Client: My target is acylphosphatase: MSKLRAHMIVSGVVQGVGFRYTTQVKAKELGITGWVKNLPDGTVEIEAEAETIKLYRFIDLIKAGPRKFIQVDHVDLKTFEDLKGYDSFEIIH

The starting design is a 65-residue minibinder: MSEEEFTEEIVDELIEFLKELLGDPRLSKEAGELADELERAKNRRDRRRQRYWARRAKRFIRENL

Predicted complex (target, then binder):
């Protein structure tokens, strides 16, 4: 079971709408570790580590927009084999 | 680009989201009050109050989440 690290920059109506909170809840439900934070340009940055199948389920959820009042327009995704070893999923500021 | 980004589906989603916040002691009192007011406005089919409380809920989310 290989793990990957995903790095995402999420664009859309994604700040001030509960996206980080919702992302954390969904990540914990799926067993994803990492973090999420708002960037000054209005985008949201995510790092996520998990077994590959769970990781791509999480990525698909982010791309679809987890709530109707949260609009995800684009996800700039990169994956890496080097792991940072996150043990929780946290909102950082 | 319609007028408002308010629909019955958005009101339903806001209520559900606010109820998820009841598990967080920092947020639960205000989230609960907003959810109650939105639910009341929805049950009465009061579009003006739905719009008012949806805006209040969106502001609360913006300021705390």
């Amino acid at each position: 079971m290989s793990k990957l690290r995903a790095h995402m920059i999420v664009s859309g109506v994604v700040q001030g709408v509960g996206f980080r909170y919702t992302t954390q809840v969904k990540a914990k439900e799926l067993g994803i570790t990492g973090w999420v934070k708002n960037l000054p340009d209005g985008t949201v940055e995510i790092e996520a580590e998990a077994e590959t199948i769970k990781l791509y389920r999480f990525i698909d959820l982010i791309k679809a927009g987890p709530r109707k009042f949260i609009q995800v327009d684009h996800v700039d995704l990169k994956t890496f084999e080097d792991l940072k070893g996150y043990d929780s999923f946290e909102i950082i500021h | 680009m319609s007028e408002e980004e308010f629909t019955e589906e958005i009101v339903d989603e806001l209520i559900e989201f606010l109820k998820e916040l009841l598990g967080d002691p920092r947020l639960s009192k205000e989230a609960g009050e907003l959810a109650d007011e939105l639910e009341r406005a929805k049950n009465r089919r009061d579009r003006r109050r739905q719009r008012y409380w949806a805006r209040r809920a969106k502001r609360f989310i913006r300021e705390n989440l």

Where do they meet?

Consultant: The target offers loop residues Gly16, Val17 and Gly18, helical residues Arg20, Tyr21 and Thr22, and another loop bearing Arg67, Lys68 and Phe69. In the binder's first helix, glutamates face that loop's positive charges, while Leu14, Phe17 and Leu21 meet the target's aromatic rings. The binder's third helix and terminal Leu65 complete the interface. Prediction, rather than any assay, supplies every structure and outcome here.

Client: How does the first trial, Lys58→Met, fare?

Consultant: It is strongly favored by the calculation. In the binder's third helix, Lys58 only grazes target Gly16, whereas Met58 rests against target Val17 and Phe69. A flexible, uncharged side chain probably suits this hydrophobic patch. This variant becomes the current lead.

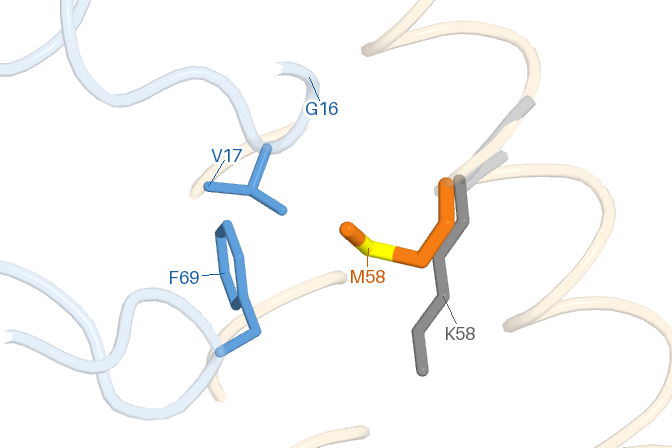
Lys58→Met beside target Gly16, Val17 and Phe69, with the old side chain gray, the new one orange and target residues blue. Dashes in these pictures mark polar contacts in a single prediction; the text goes by what most predictions agree on, which may be fewer bonds.

Client: What about Arg62→Lys, on the same helix?

Consultant: The calculation is essentially indifferent, so Arg62 stays. Both long, positive side chains lie against target Gly16.

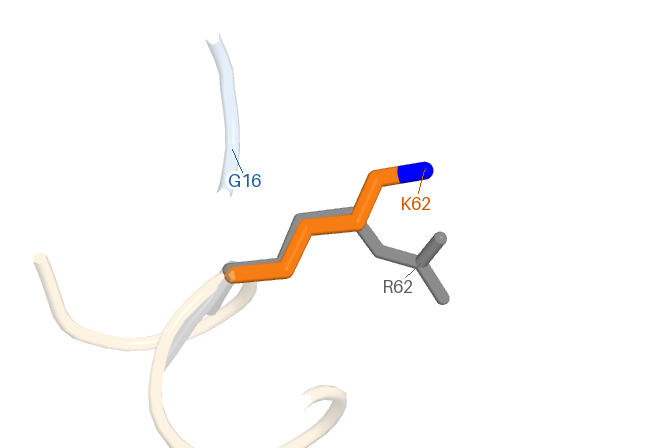
Arg62→Lys beside target Gly16.

Client: And Ile61→Leu/Arg62→His?

Consultant: That pair is disfavored and is dropped. Binder residue 61 switches from target Val17 to Phe69. His62 stays against target Gly16 and adds a hydrogen bond between their backbones, while binder Phe17 gains contact with target Gly18. Leaving Val17 may outweigh those gains, but the two mutations cannot be judged separately.

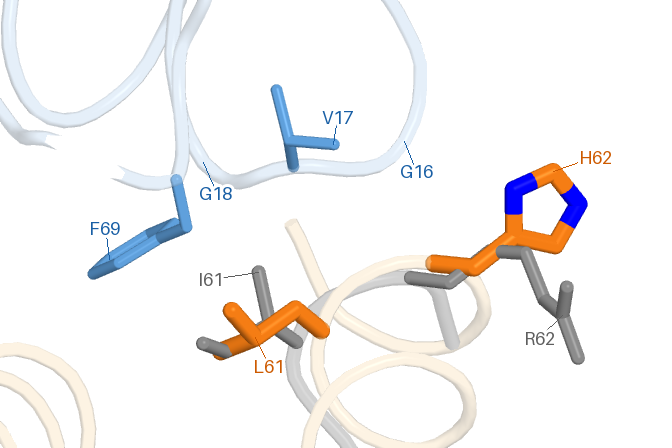
Ile61→Leu/Arg62→His with target Gly16, Val17, Gly18 and Phe69.

Client: What does Met58→Leu do?

Consultant: The calculation disfavors it, so Met58 remains. Methionine sits against target Val17 and Phe69, but leucine merely brushes Gly16 and Phe69. Hydrophobicity alone seems insufficient: the shorter, branched side chain may lack the reach.

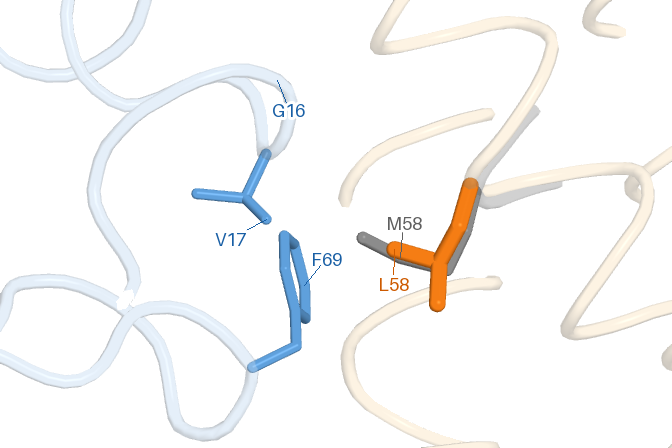
Met58→Leu with target Gly16, Val17 and Phe69.

Client: How about Pro25→Glu/Gln50→Phe?

Consultant: This is disfavored, and the current lead stands. Neither binder position, 25 in a loop or 50 in the third helix, touches the target consistently before or after. The contacts do not explain the result.

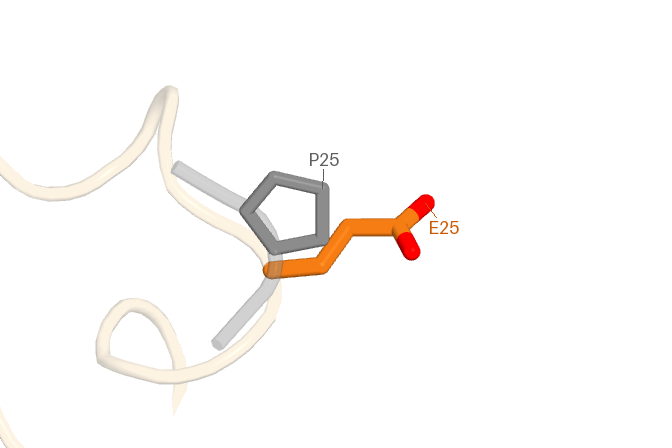
Pro25→Glu, with no target residue near enough to draw.

Client: What happens with Glu13→Met/Glu16→Phe, in the first helix?

Consultant: It is strongly disfavored and is set aside. In the current lead, Glu13 hydrogen-bonds to the backbone of target Lys68 and leans on Lys68 and Phe69, while Glu16 forms a salt bridge with target Arg67. The variant cannot be placed reliably on the target, so its contacts are unknown. Removing two acids beside a positive loop is a plausible cause.

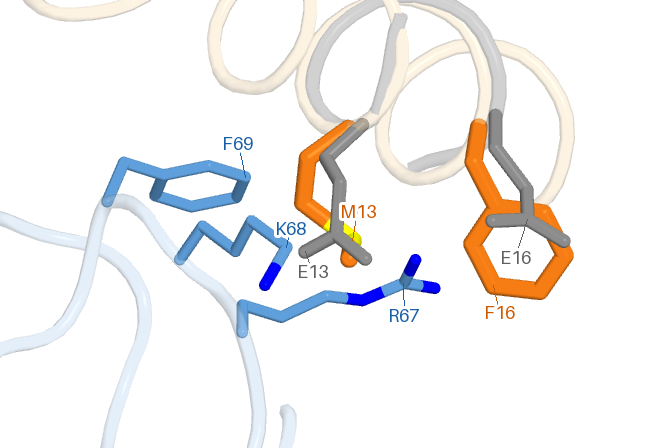
Glu13→Met/Glu16→Phe laid onto the current lead's pose, with target Arg67, Lys68 and Phe69.

Client: And Glu4→Asp/Glu13→Asp?

Consultant: The calculation strongly favors this pair, and both mutations join Met58 in the current lead. Asp13 keeps glutamate's backbone hydrogen bond to target Lys68 and its packing against Lys68 and Phe69, and adds a salt bridge to target Arg67. Binder Ile61 also gains contact with Phe69. The shorter acid may position its charge better. Binder residue 4, in a loop, has no lasting target contact in either form, but its contribution cannot be excluded.

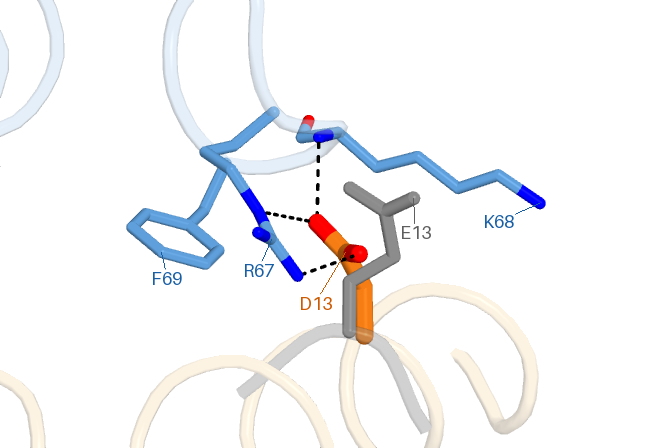
Glu13→Asp with target Arg67, Lys68 and Phe69.

Client: What about Leu65→Arg, at the binder's end?

Consultant: It is strongly disfavored, so Leu65 is kept. Leucine's contact with target Tyr21 gives way to a positive charge near target Arg20, and binder Ile61 loses target Phe69. Repulsion and lost packing probably both contribute.

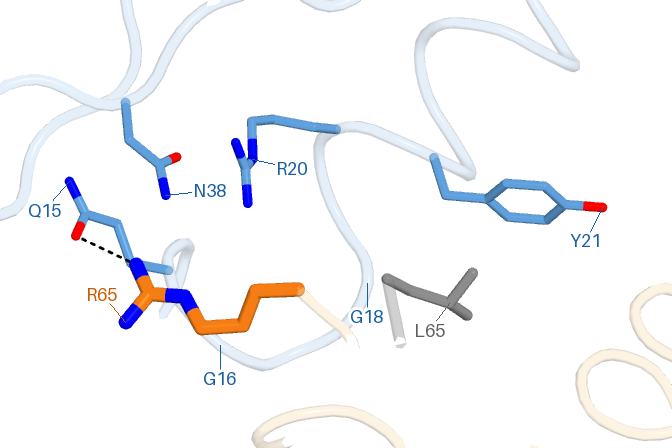
Leu65→Arg with nearby target residues, including Arg20 and Tyr21.

Client: How does Asp13→Trp/Glu20→Val come out?

Consultant: Heavily disfavored by the calculation, leaving the current lead unchanged. Both original binder acids form salt bridges with target Arg67, and Asp13 also engages target Lys68 and Phe69. No trustworthy arrangement emerges for the variant. Lost charge pairing could be responsible, as could tryptophan's bulk.

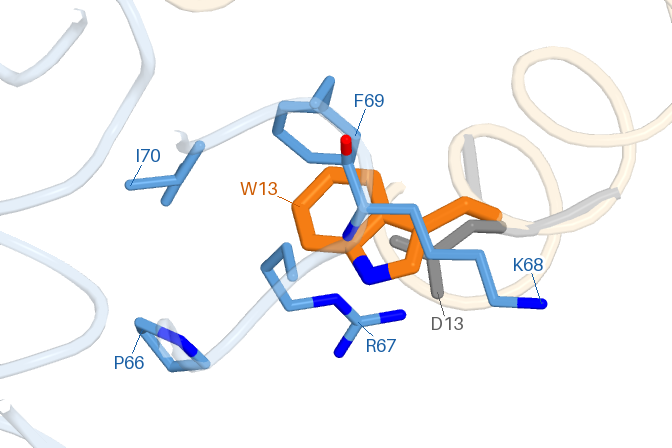
Asp13→Trp superimposed on the current lead's pose, with target Pro66 through Ile70.

Client: What does Glu16→Asp change?

Consultant: Very little in the calculation, so Glu16 stays. In the current lead this binder residue only skims target Arg67, and aspartate does likewise. Length seems unimportant for such a marginal contact.

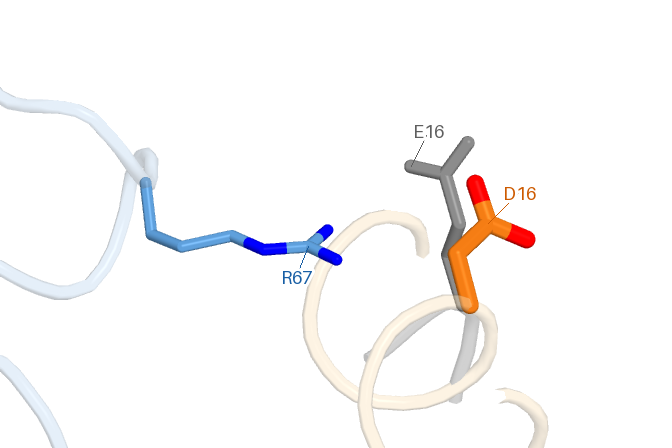
Glu16→Asp beside target Arg67.

Client: And Asp13→Glu/Leu65→Phe?

Consultant: The combination is strongly disfavored and is discarded. Glu13 retains the contacts with target Lys68 and Phe69 but lacks the salt bridge to Arg67. Phe65 still meets target Tyr21 and adds a backbone hydrogen bond to target Arg20. Elsewhere, binder Phe17 loses target Arg67, and binder Arg62 loses target Gly16. This fits a preference for aspartate at 13, though the larger residue at 65 could also be responsible.

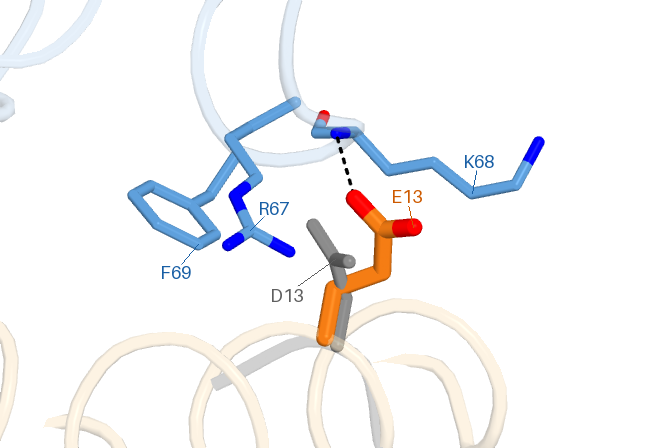
Asp13→Glu with target Arg67, Lys68 and Phe69.

Client: How does Arg62→Lys fare now that the current lead carries Asp4 and Asp13?

Consultant: It is again about neutral, and Arg62 is retained. Either side chain contacts target Gly16, suggesting that arginine's particular head group is dispensable.

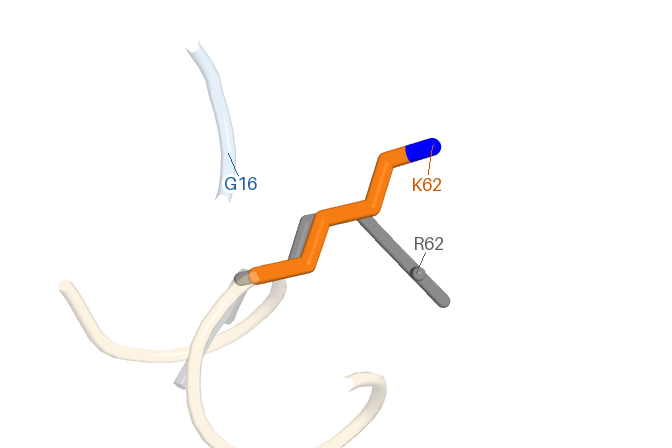
Arg62→Lys next to target Gly16.

Client: What about Leu21→Tyr/Arg62→Lys?

Consultant: The calculation strongly disfavors it, so neither mutation is adopted. Binder Leu21 nestles against target Tyr21, whereas the replacement tyrosine hardly touches that ring. Lys62 preserves the contact with target Gly16. Since Arg62→Lys alone is neutral in the same design, the mutation at 21 is the likely cause, perhaps because a larger, more polar ring fits poorly there.

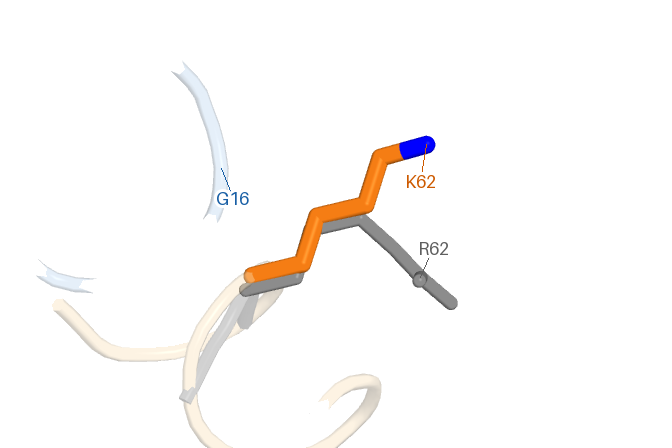
The Arg62→Lys mutation of this pair, beside target Gly16.

Client: And Glu9→Gln/Met58→Arg?

Consultant: That trial is strongly disfavored, and the current lead holds. In the binder's first helix, Gln9 makes fuller contact with target Lys68 than Glu9 does. However, Arg58 gives up methionine's packing against target Val17 and Phe69 for a glancing touch on Gly16, and binder Ile61 loses Phe69. The resemblance to the original Lys58 suggests that this patch suits a positive charge poorly, although the arginine's effect is not isolated.

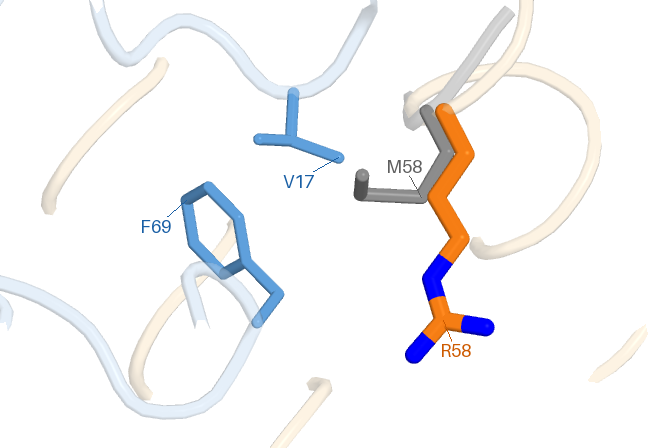
Met58→Arg with target Val17 and Phe69.

Client: What comes of Glu16→Tyr/Phe17→Ala?

Consultant: It is heavily disfavored and is not carried forward. Binder Glu16 has only a faint contact with target Arg67, but binder Phe17 spans target Tyr21, Arg67 and Phe69. The variant's placement is too uncertain to assign contacts. Alanine cannot fill the space of that central ring, which probably matters, though the tyrosine may contribute too.

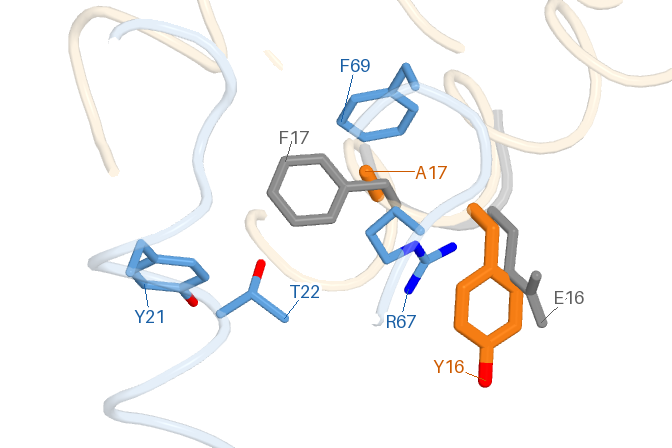
Glu16→Tyr/Phe17→Ala overlaid on the current lead's pose, with target Tyr21, Thr22, Arg67 and Phe69.

Client: How about Glu39→Lys?

Consultant: It is neither favored nor disfavored, so Glu39 stays. This position in the binder's second helix has no persistent target contact with either charge.

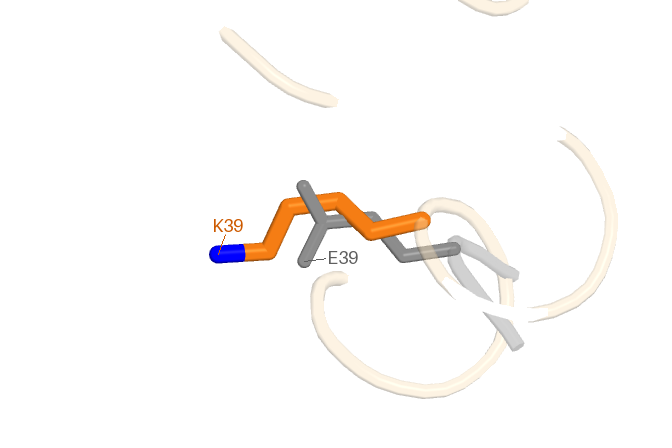
Glu39→Lys, with no target residue close enough to show.

Client: Which design comes out best overall?

Consultant: The one carrying Glu4→Asp/Glu13→Asp/Lys58→Met, which is strongly favored over the start and has a confidently predicted interface.

Its sequence is: MSEDEFTEEIVDDLIEFLKELLGDPRLSKEAGELADELERAKNRRDRRRQRYWARRAMRFIRENL

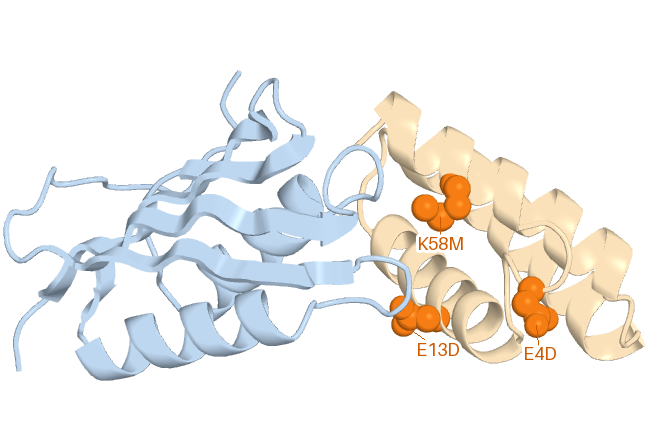
The final complex, with the target pale blue, the binder pale orange and the side chains from Glu4→Asp/Glu13→Asp/Lys58→Met as orange spheres.

Client: So what does this target want from a binder?

Consultant: The predictions favor acids facing its positive loop, next to a well-fitted hydrophobic surface. Binder Asp13 and Glu20 pair with target Arg67, and Asp13 also hydrogen-bonds to the backbone of target Lys68. Along the same helix, binder Ile10 meets target Lys68, binder Leu14 meets target Phe69, and the aromatic binder Phe17 bridges target Tyr21, Arg67 and Phe69.

For target Val17 and Phe69, they favor a long, flexible, nonpolar methionine at binder position 58, alongside Ile61. For target Tyr21, they favor leucines at binder positions 21 and 65. There is latitude at binder position 62 for arginine or lysine, at 16 for either acid, and at 39 for either charge.

The predictions argue against leucine or a positive charge at binder position 58, tyrosine at 21, and arginine at 65, near target Arg20. On the less direct evidence of paired mutations, they also discourage shrinking binder Phe17 or trading the acids that face target Arg67 for hydrophobic residues.